Designing an antibody Fv against a DUF6673 protein

The target is a DUF6673 domain-containing protein from Lachnospiraceae, possibly just one domain of it.

Target sequence: MKVKLLGVTLNMNVEELANPDIAKKYEDGIARALIEIVDAGEETVGSEGIRKQCQAVIDTFEDMFGEEDTKKVLGERTNIFRCLDAFDEYVSLYSDVVTPAINERAEKYRRARLNER

Starting Fv: VH: DVQLQESGPSLVKPSQTLSLTCSVTGDSKFLPKWSWIRKFPGNRLEYMGYVTLTGKAYYNPSLKSRISITRDTSKNQYYLDLNSVTTEDTATYYCANLSYDYWGQGTLVTVSA VL: DIVLTQSPATLSVTPGNSVSLSCRASQSVENKLHWYQQKSHESPRLLIKYASTLESGIPSRFRGRGRGTRFRLSINSVETEDFGMYFCQQSGELPYTFGGGTKLEIK

This is the structural model for those sequences.
Amino acid sequence: MKVKLLGVTLNMNVEELANPDIAKKYEDGIARALIEIVDAGEETVGSEGIRKQCQAVIDTFEDMFGEEDTKKVLGERTNIFRCLDAFDEYVSLYSDVVTPAINERAEKYRRARLNER
Amino acid sequence: DVQLQESGPSLVKPSQTLSLTCSVTGDSKFLPKWSWIRKFPGNRLEYMGYVTLTGKAYYNPSLKSRISITRDTSKNQYYLDLNSVTTEDTATYYCANLSYDYWGQGTLVTVSA
Amino acid sequence: DIVLTQSPATLSVTPGNSVSLSCRASQSVENKLHWYQQKSHESPRLLIKYASTLESGIPSRFRGRGRGTRFRLSINSVETEDFGMYFCQQSGELPYTFGGGTKLEIK
């Protein structure tokens, strides 16, 4: 099952977020981006604050998914609401997508062992 | 560890706005979706809505435009405002993060003339 | 909204016996059905997530099963600390909804 953000399917499998190195990259990227978004919103007003918040999301997504997939999700001309909506969905990936997928696989394995008895 | 504590008035008059605060402490910085849930007399639970890390909110349509859920990132606080209350809004109100099973202790709010 | 119907409303049991609680959804929620326990004057406590996954720290006498629209919570050898309210909750679609609850009480 591939990762999907804002209805766009990306070139990463959901199970890859269970890899410790990728999970750490995911967590670190969220932490850094959130700090940048909050700082830009509090310290910078107008178009520059919007640009900084968008760039925090863009940088995070490019690091995780690469430039091409990031453009598919966020578009060529970035919009602050699209960027923040994508980021909110991204932060929820583990609890909303990864954990259910892991539990589904574990349930199938447990059921298969019971059938062998 | 993460702890949640609801605070606000225990008594509100009909037609007023019910305003509650959820204060969050511990290692909570990057948890998504922070929810409000209420429990009516008779043990019926209602999911009211959530707010995200970026301030986006979802509201249960049953509450229509009466509800507002907001956040203050610097204080790590989350707020519930419920407008135009009636006695039917009497309930125990909880803030929660359902993804990680964090719940406040709950606060009983009575709406009475 | 997805309606969750729990039965029975009240279940009386002698400690040591086993019980089973039912939750039925008005439409499929896949495995996105969770079980909570709530004792008097306490907050809800997650027991089972995603139909069958035991939450950390919950005793193994609790078991969940089901998929789609029919779910059950089983408690083997009920202990006195298990008495209280049990709620199912779905996260398959917004708004999330809860069942009406089953009260587990001493016989």

The site is helical. Target L34, L84, F87 and V91 form a hydrophobic patch beside the acidic D85 and D88, and the heavy chain binds here in the model. Past target S92, S95 and D96, the light chain meets T99, P100, N103 and E104.

All structures and outcomes here are computed predictions, not laboratory measurements. Numbering is sequential along each chain. Each trial is made from, and compared with, the best design so far, called the parent.

Trial 1. Light-chain Y50->H changes a CDR-L2 tyrosine that lies against target T99, P100 and N103 and hydrogen-bonds to the S95 backbone. Predicted affinity decreases, and the parent stays. The variant cannot be placed reliably, so its contacts are unknown, but the smaller, more polar ring probably covers this surface less well.

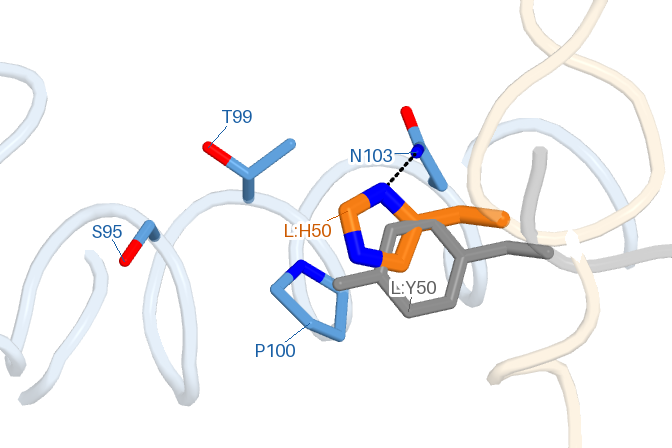
Light-chain Y50->H beside target S95, T99, P100 and N103, with the old side chain gray, the new one orange and target residues blue. Each close-up shows one of several predicted models, with close polar atoms joined by dashes; the text follows the consensus of the predictions, so the two can differ.

Trial 2. Heavy-chain L53->R replaces a CDR-H2 leucine that touches target L34 and V91. Computed binding goes down, and leucine is retained. No dependable pose emerges; the likely difficulty is burying a charge against nonpolar side chains.

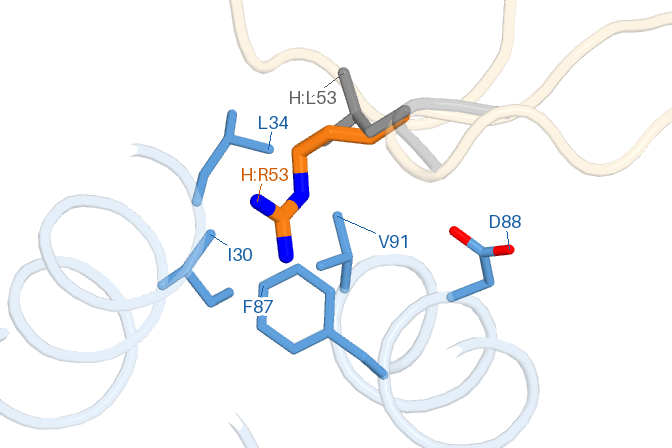
Heavy-chain L53->R, laid onto the parent's pose, near target L34, F87 and V91.

Trial 3. Heavy-chain T52->N alters the neighboring threonine, which rests against target D88 and hydrogen-bonds to it. The modelled interaction gets weaker, so the change is dropped. The new contacts are uncertain. Asparagine can also donate a hydrogen bond, which suggests that threonine's shape and reach matter as well.

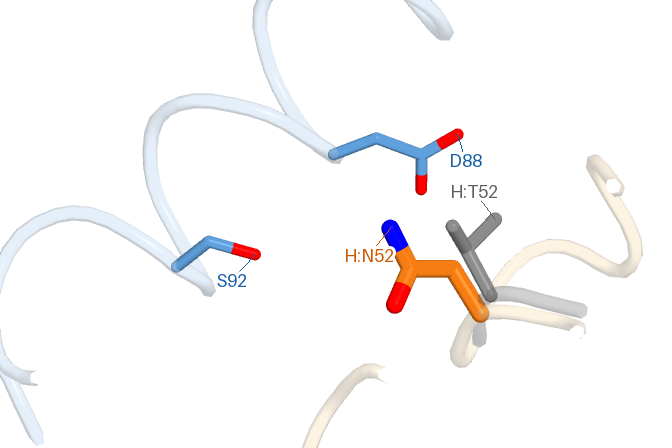
Heavy-chain T52->N with target D88 and S92.

Trial 4. Light-chain Y50->W returns to the tyrosine that covers target T99, P100 and N103 and bonds to the S95 backbone. Predicted affinity increases, and this design becomes the parent. Tryptophan keeps the packing but gives up the S95 bond. Taken with the histidine result, this suggests that a broad ring is worth more here than that bond.

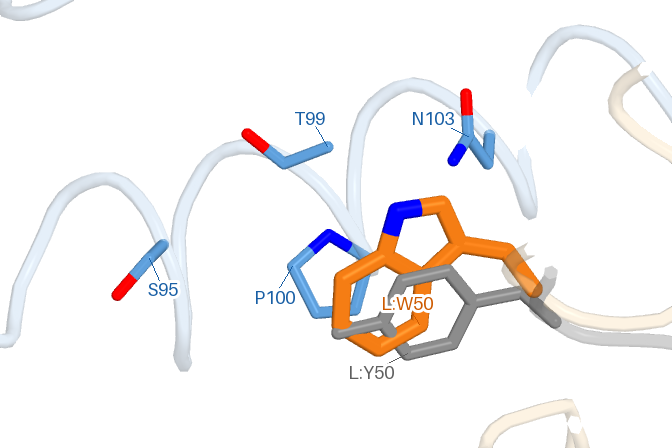
Light-chain Y50->W with target S95, T99, P100 and N103.

Trial 5. Heavy-chain T54->V changes a CDR-H2 threonine that contacts target L84 and D88 and hydrogen-bonds to the latter. Computed binding goes down sharply, and the parent stands. The model finds no convincing pose. Valine is nearly the same shape, with a methyl in place of the hydroxyl, so losing the bond to D88 is the probable cause.

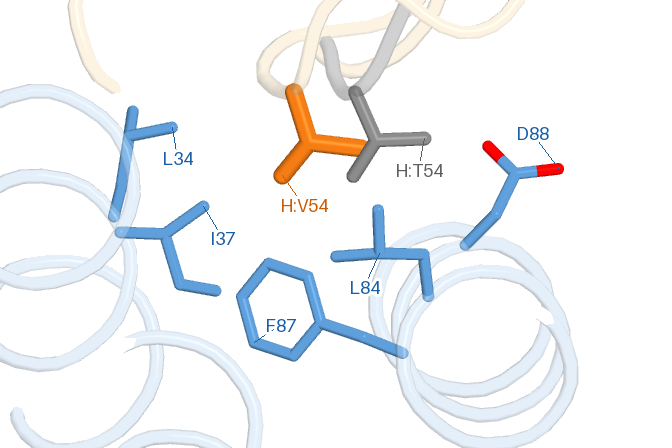
Heavy-chain T54->V near target L34, L84, F87 and D88.

Trial 6. Heavy-chain K33->R and L53->I come together. In the parent, the CDR-H1 lysine forms a salt bridge with target D96, and the leucine touches target L34. The pair is predicted to boost binding, and both are carried forward. Arginine keeps the bridge and adds a hydrogen bond to target S92, while isoleucine reaches both L34 and V91. Wider hydrogen bonding or a snugger hydrophobic fit could explain the gain; this trial cannot separate them.

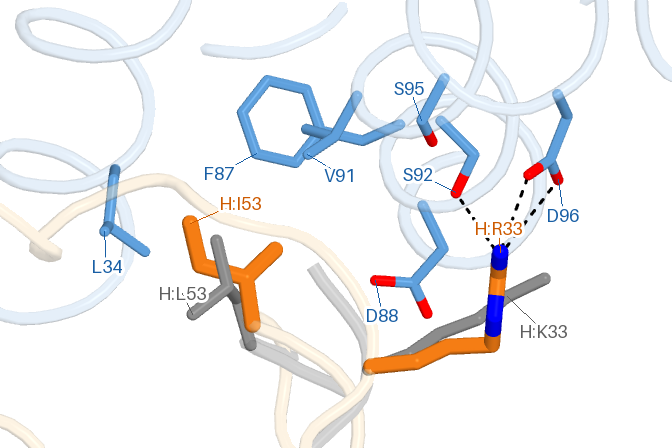
Heavy-chain K33->R and L53->I with target L34, V91, S92 and D96.

Trial 7. Heavy-chain P32->G and R33->K change adjacent CDR-H1 residues. The proline sits against target V91 and S92, and the arginine bonds to S92 and D96. The modelled interaction gets much weaker, and neither change is kept. No pose can be trusted. Since earlier parents carry lysine here, suspicion falls on glycine, which removes packing surface and may loosen the loop, though its effect is not isolated.

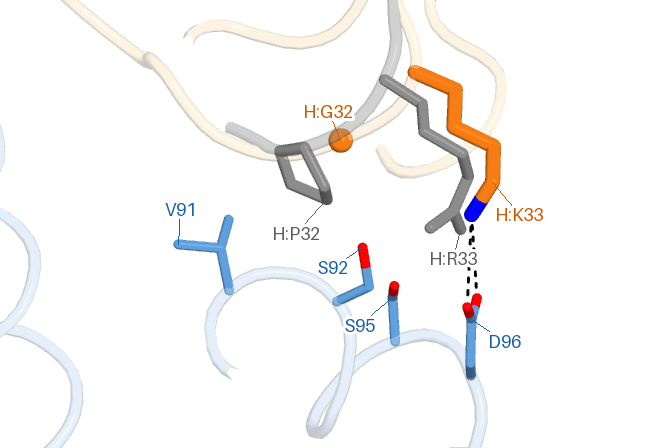
Heavy-chain P32->G and R33->K with target V91, S92, S95 and D96.

Trial 8. Heavy-chain Y100->L replaces a CDR-H3 tyrosine touching target S95, while light-chain S52->R replaces a CDR-L2 serine hydrogen-bonded to target E107. Predicted affinity decreases greatly, and both are discarded. The binding geometry is left unresolved. Arginine might suit E107, but target R110 is also nearby and could repel it; loss of the tyrosine ring could equally be responsible.

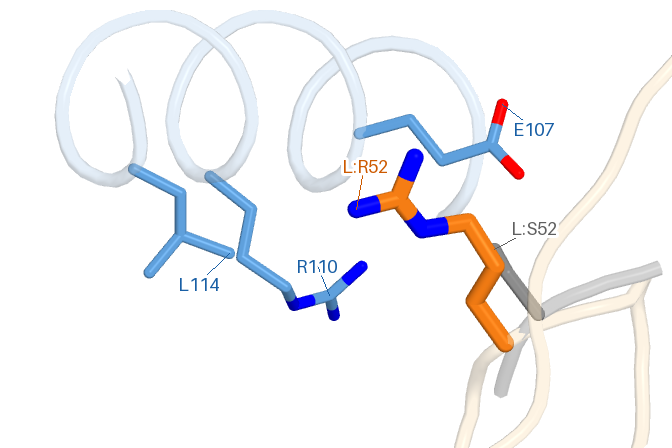
Light-chain S52->R near target E107, R110 and L114.

Trial 9. Heavy-chain P32->Y alone replaces the proline that meets target V91 and S92. It is predicted to diminish binding severely, so proline stays. With no reliable placement, we can only infer that this spot favors a compact residue that constrains the backbone, and that tyrosine supplies neither property.

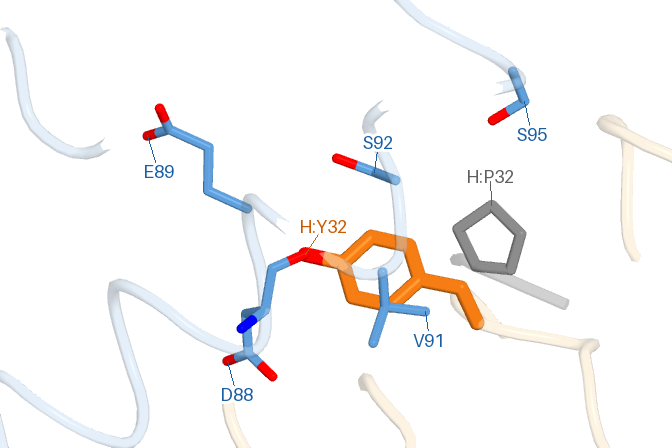
Heavy-chain P32->Y near target D88, V91 and S92.

Trial 10. Heavy-chain L31->P changes a CDR-H1 residue with no consistent target contact, and light-chain N31->Q changes a CDR-L1 residue that grazes target P100 and E104. Computed binding goes up, and both enter the parent. The proline just brushes target V91, while the longer glutamine hydrogen-bonds to the P100 backbone. Light-chain W50 and S52 also gain hydrogen bonds to target N103. Better seating of the light chain, a stiffer heavy-chain loop, or both may account for the gain.

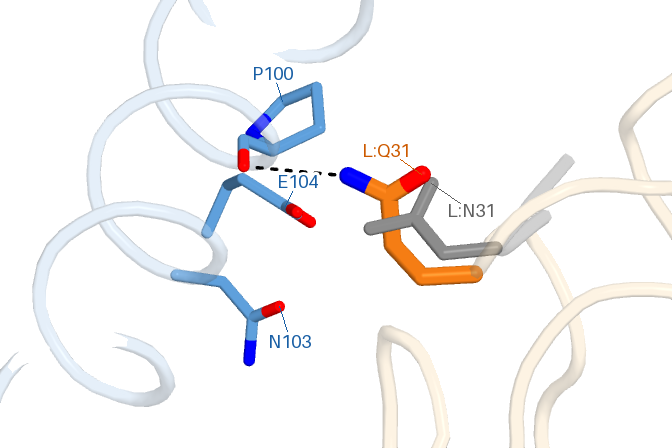
Light-chain N31->Q with target P100, N103 and E104.

Trial 11. Heavy-chain P32->S and T52->V alter the proline against target V91 and S92 and a threonine bonded to target D88. The modelled interaction gets far weaker, and the parent is unchanged. The contacts cannot be read with confidence. Serine lacks proline's rigidity and valine lacks threonine's hydroxyl, so either could contribute.

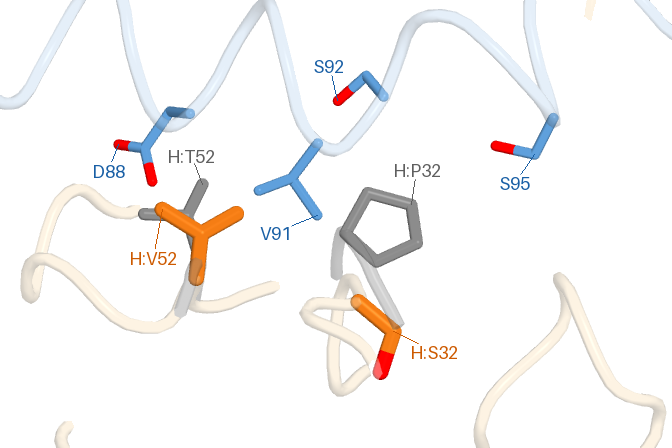
Heavy-chain P32->S and T52->V, laid onto the parent's pose, with target D88, V91 and S92.

Trial 12. Heavy-chain K29->G removes a CDR-H1 side chain that makes no lasting contact with the target. Predicted affinity increases, and glycine is carried forward. It makes no steady contact either, so the contacts do not explain the result. An indirect effect on loop shape is possible.

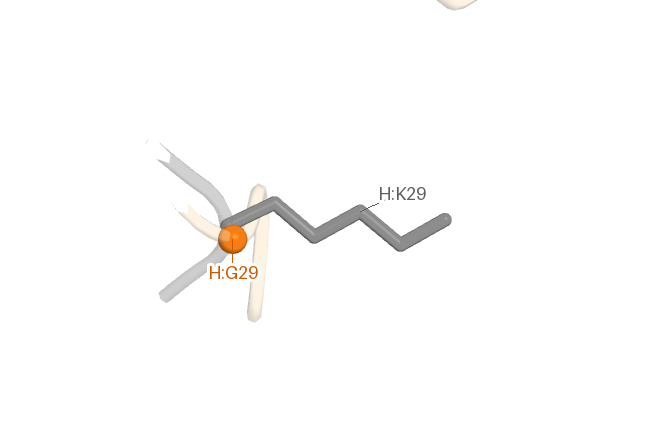
Heavy-chain K29->G, with no target residue close enough to be drawn.

Trial 13. Heavy-chain T52->K and I53->K replace the threonine bonded to target D88 and the isoleucine now nestled among target L34, F87 and V91. Computed binding goes down steeply, and both are rejected. The model settles on no clear pose. Any attraction to D88 is probably outweighed by losing a short hydrogen-bond donor, by putting charge into the hydrophobic patch, or by both.

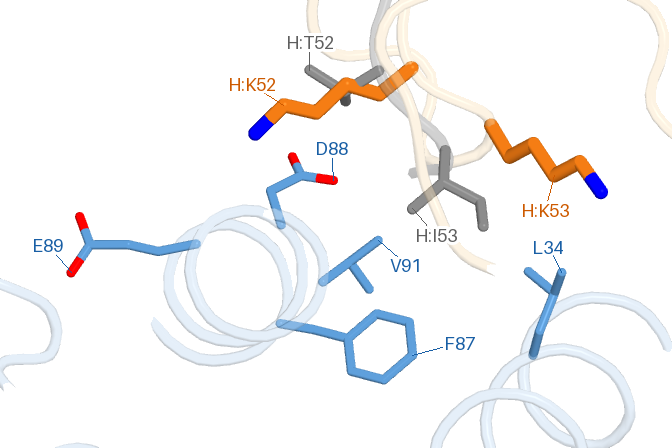
Heavy-chain T52->K and I53->K, laid onto the parent's pose, near target L34, F87, D88 and V91.

Trial 14. Heavy-chain T52->H and T54->K change both threonines that hydrogen-bond to target D88; the second also contacts target L84 and F87. Together they are predicted to diminish binding greatly, and the threonines remain. The new arrangement is uncertain, but larger side chains seem unlikely to reproduce the close fit of the hydroxyls around this carboxylate.

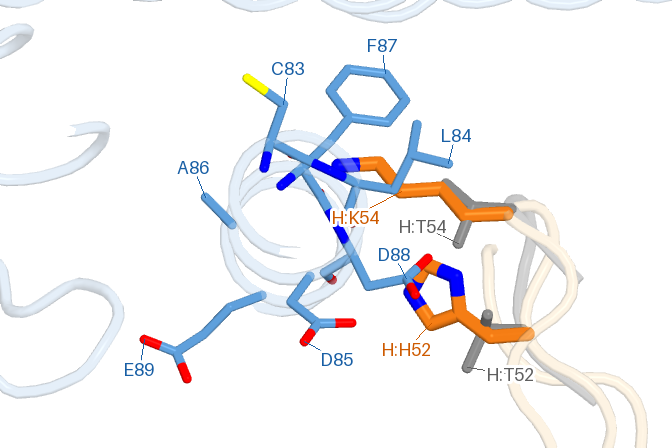
Heavy-chain T52->H and T54->K, laid onto the parent's pose, near target L84, D85, F87 and D88.

Trial 15. Heavy-chain I53->L and light-chain W50->Y restore two starting residues. The isoleucine contacts target L34, F87 and V91; the tryptophan covers target T99, P100 and N103, with hydrogen bonds to T99 and N103. Predicted affinity decreases markedly, so the parent holds. Leucine keeps L34 and V91 but loses F87. Tyrosine keeps the packing and the N103 bond, trading the T99 bond for one to the target S95 backbone. Trial 4 suggests that tyrosine explains part of the loss, and the missing F87 contact may add to it.

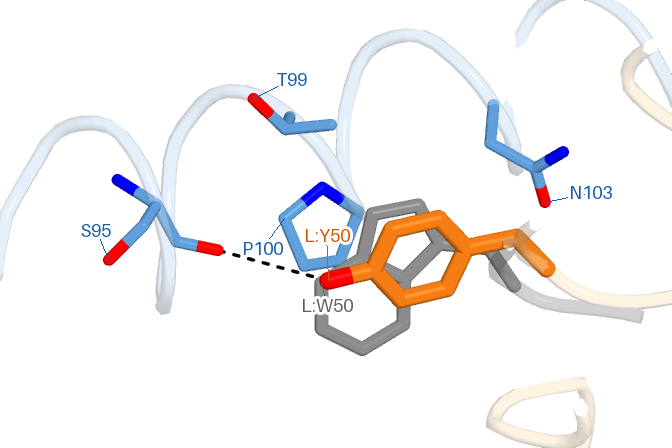
Light-chain W50->Y with target S95, T99, P100 and N103.

Trial 16. Heavy-chain S99->Y in CDR-H3 accompanies light-chain K49->P in the framework. The old residues only skim target S95 and N103, respectively. The modelled interaction gets much weaker, and neither change survives. No credible pose is available. Tyrosine may crowd the interface, or proline may distort the backbone next to light-chain W50.

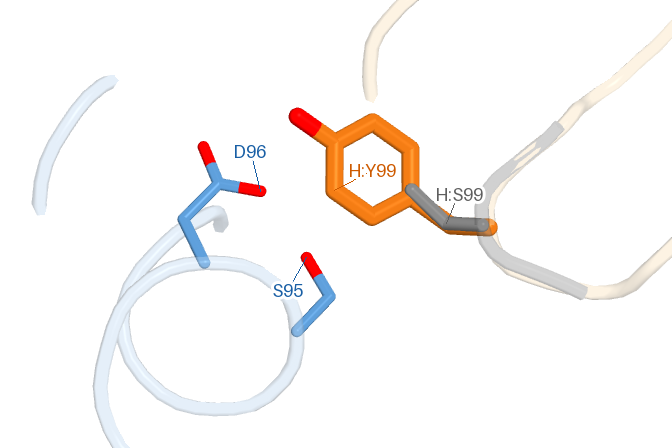
Heavy-chain S99->Y, laid onto the parent's pose, near target S95 and D96.

The best design is the parent from trial 12, whose predicted binding is far stronger than that of the starting Fv. It carries heavy-chain K29->G, L31->P, K33->R and L53->I, with light-chain N31->Q and Y50->W.

Final Fv: VH: DVQLQESGPSLVKPSQTLSLTCSVTGDSGFPPRWSWIRKFPGNRLEYMGYVTITGKAYYNPSLKSRISITRDTSKNQYYLDLNSVTTEDTATYYCANLSYDYWGQGTLVTVSA VL: DIVLTQSPATLSVTPGNSVSLSCRASQSVEQKLHWYQQKSHESPRLLIKWASTLESGIPSRFRGRGRGTRFRLSINSVETEDFGMYFCQQSGELPYTFGGGTKLEIK

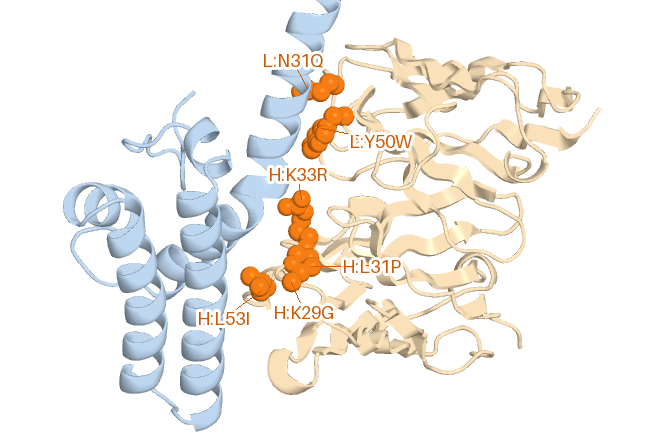
The whole final complex, with the target pale blue, the binder pale orange and side chains that differ from the start as orange spheres.

What does this target want from a binder? In the heavy chain, the predictions favor short hydroxyl side chains at 52 and 54 for target D88, a branched hydrophobic residue at 53 for target L34, F87 and V91, and proline at 32 against target V91 and S92. Positive side chains at heavy-chain 33 and 56 pair with target D96 and D85, and heavy-chain F30 covers target I30, A31 and L34, though positions 30 and 56 are untested.

In the light chain, the predictions favor a broad aromatic ring at 50 over target T99, P100 and N103. Around it, polar side chains at 31 and 52 hydrogen-bond to the target, and the untested R67 pairs with target E104.

The predictions argue against putting long positive side chains at heavy-chain 52 to 54, despite the acidic surroundings, and against removing the threonine hydroxyls there, replacing heavy-chain P32 or shrinking the ring at light-chain 50.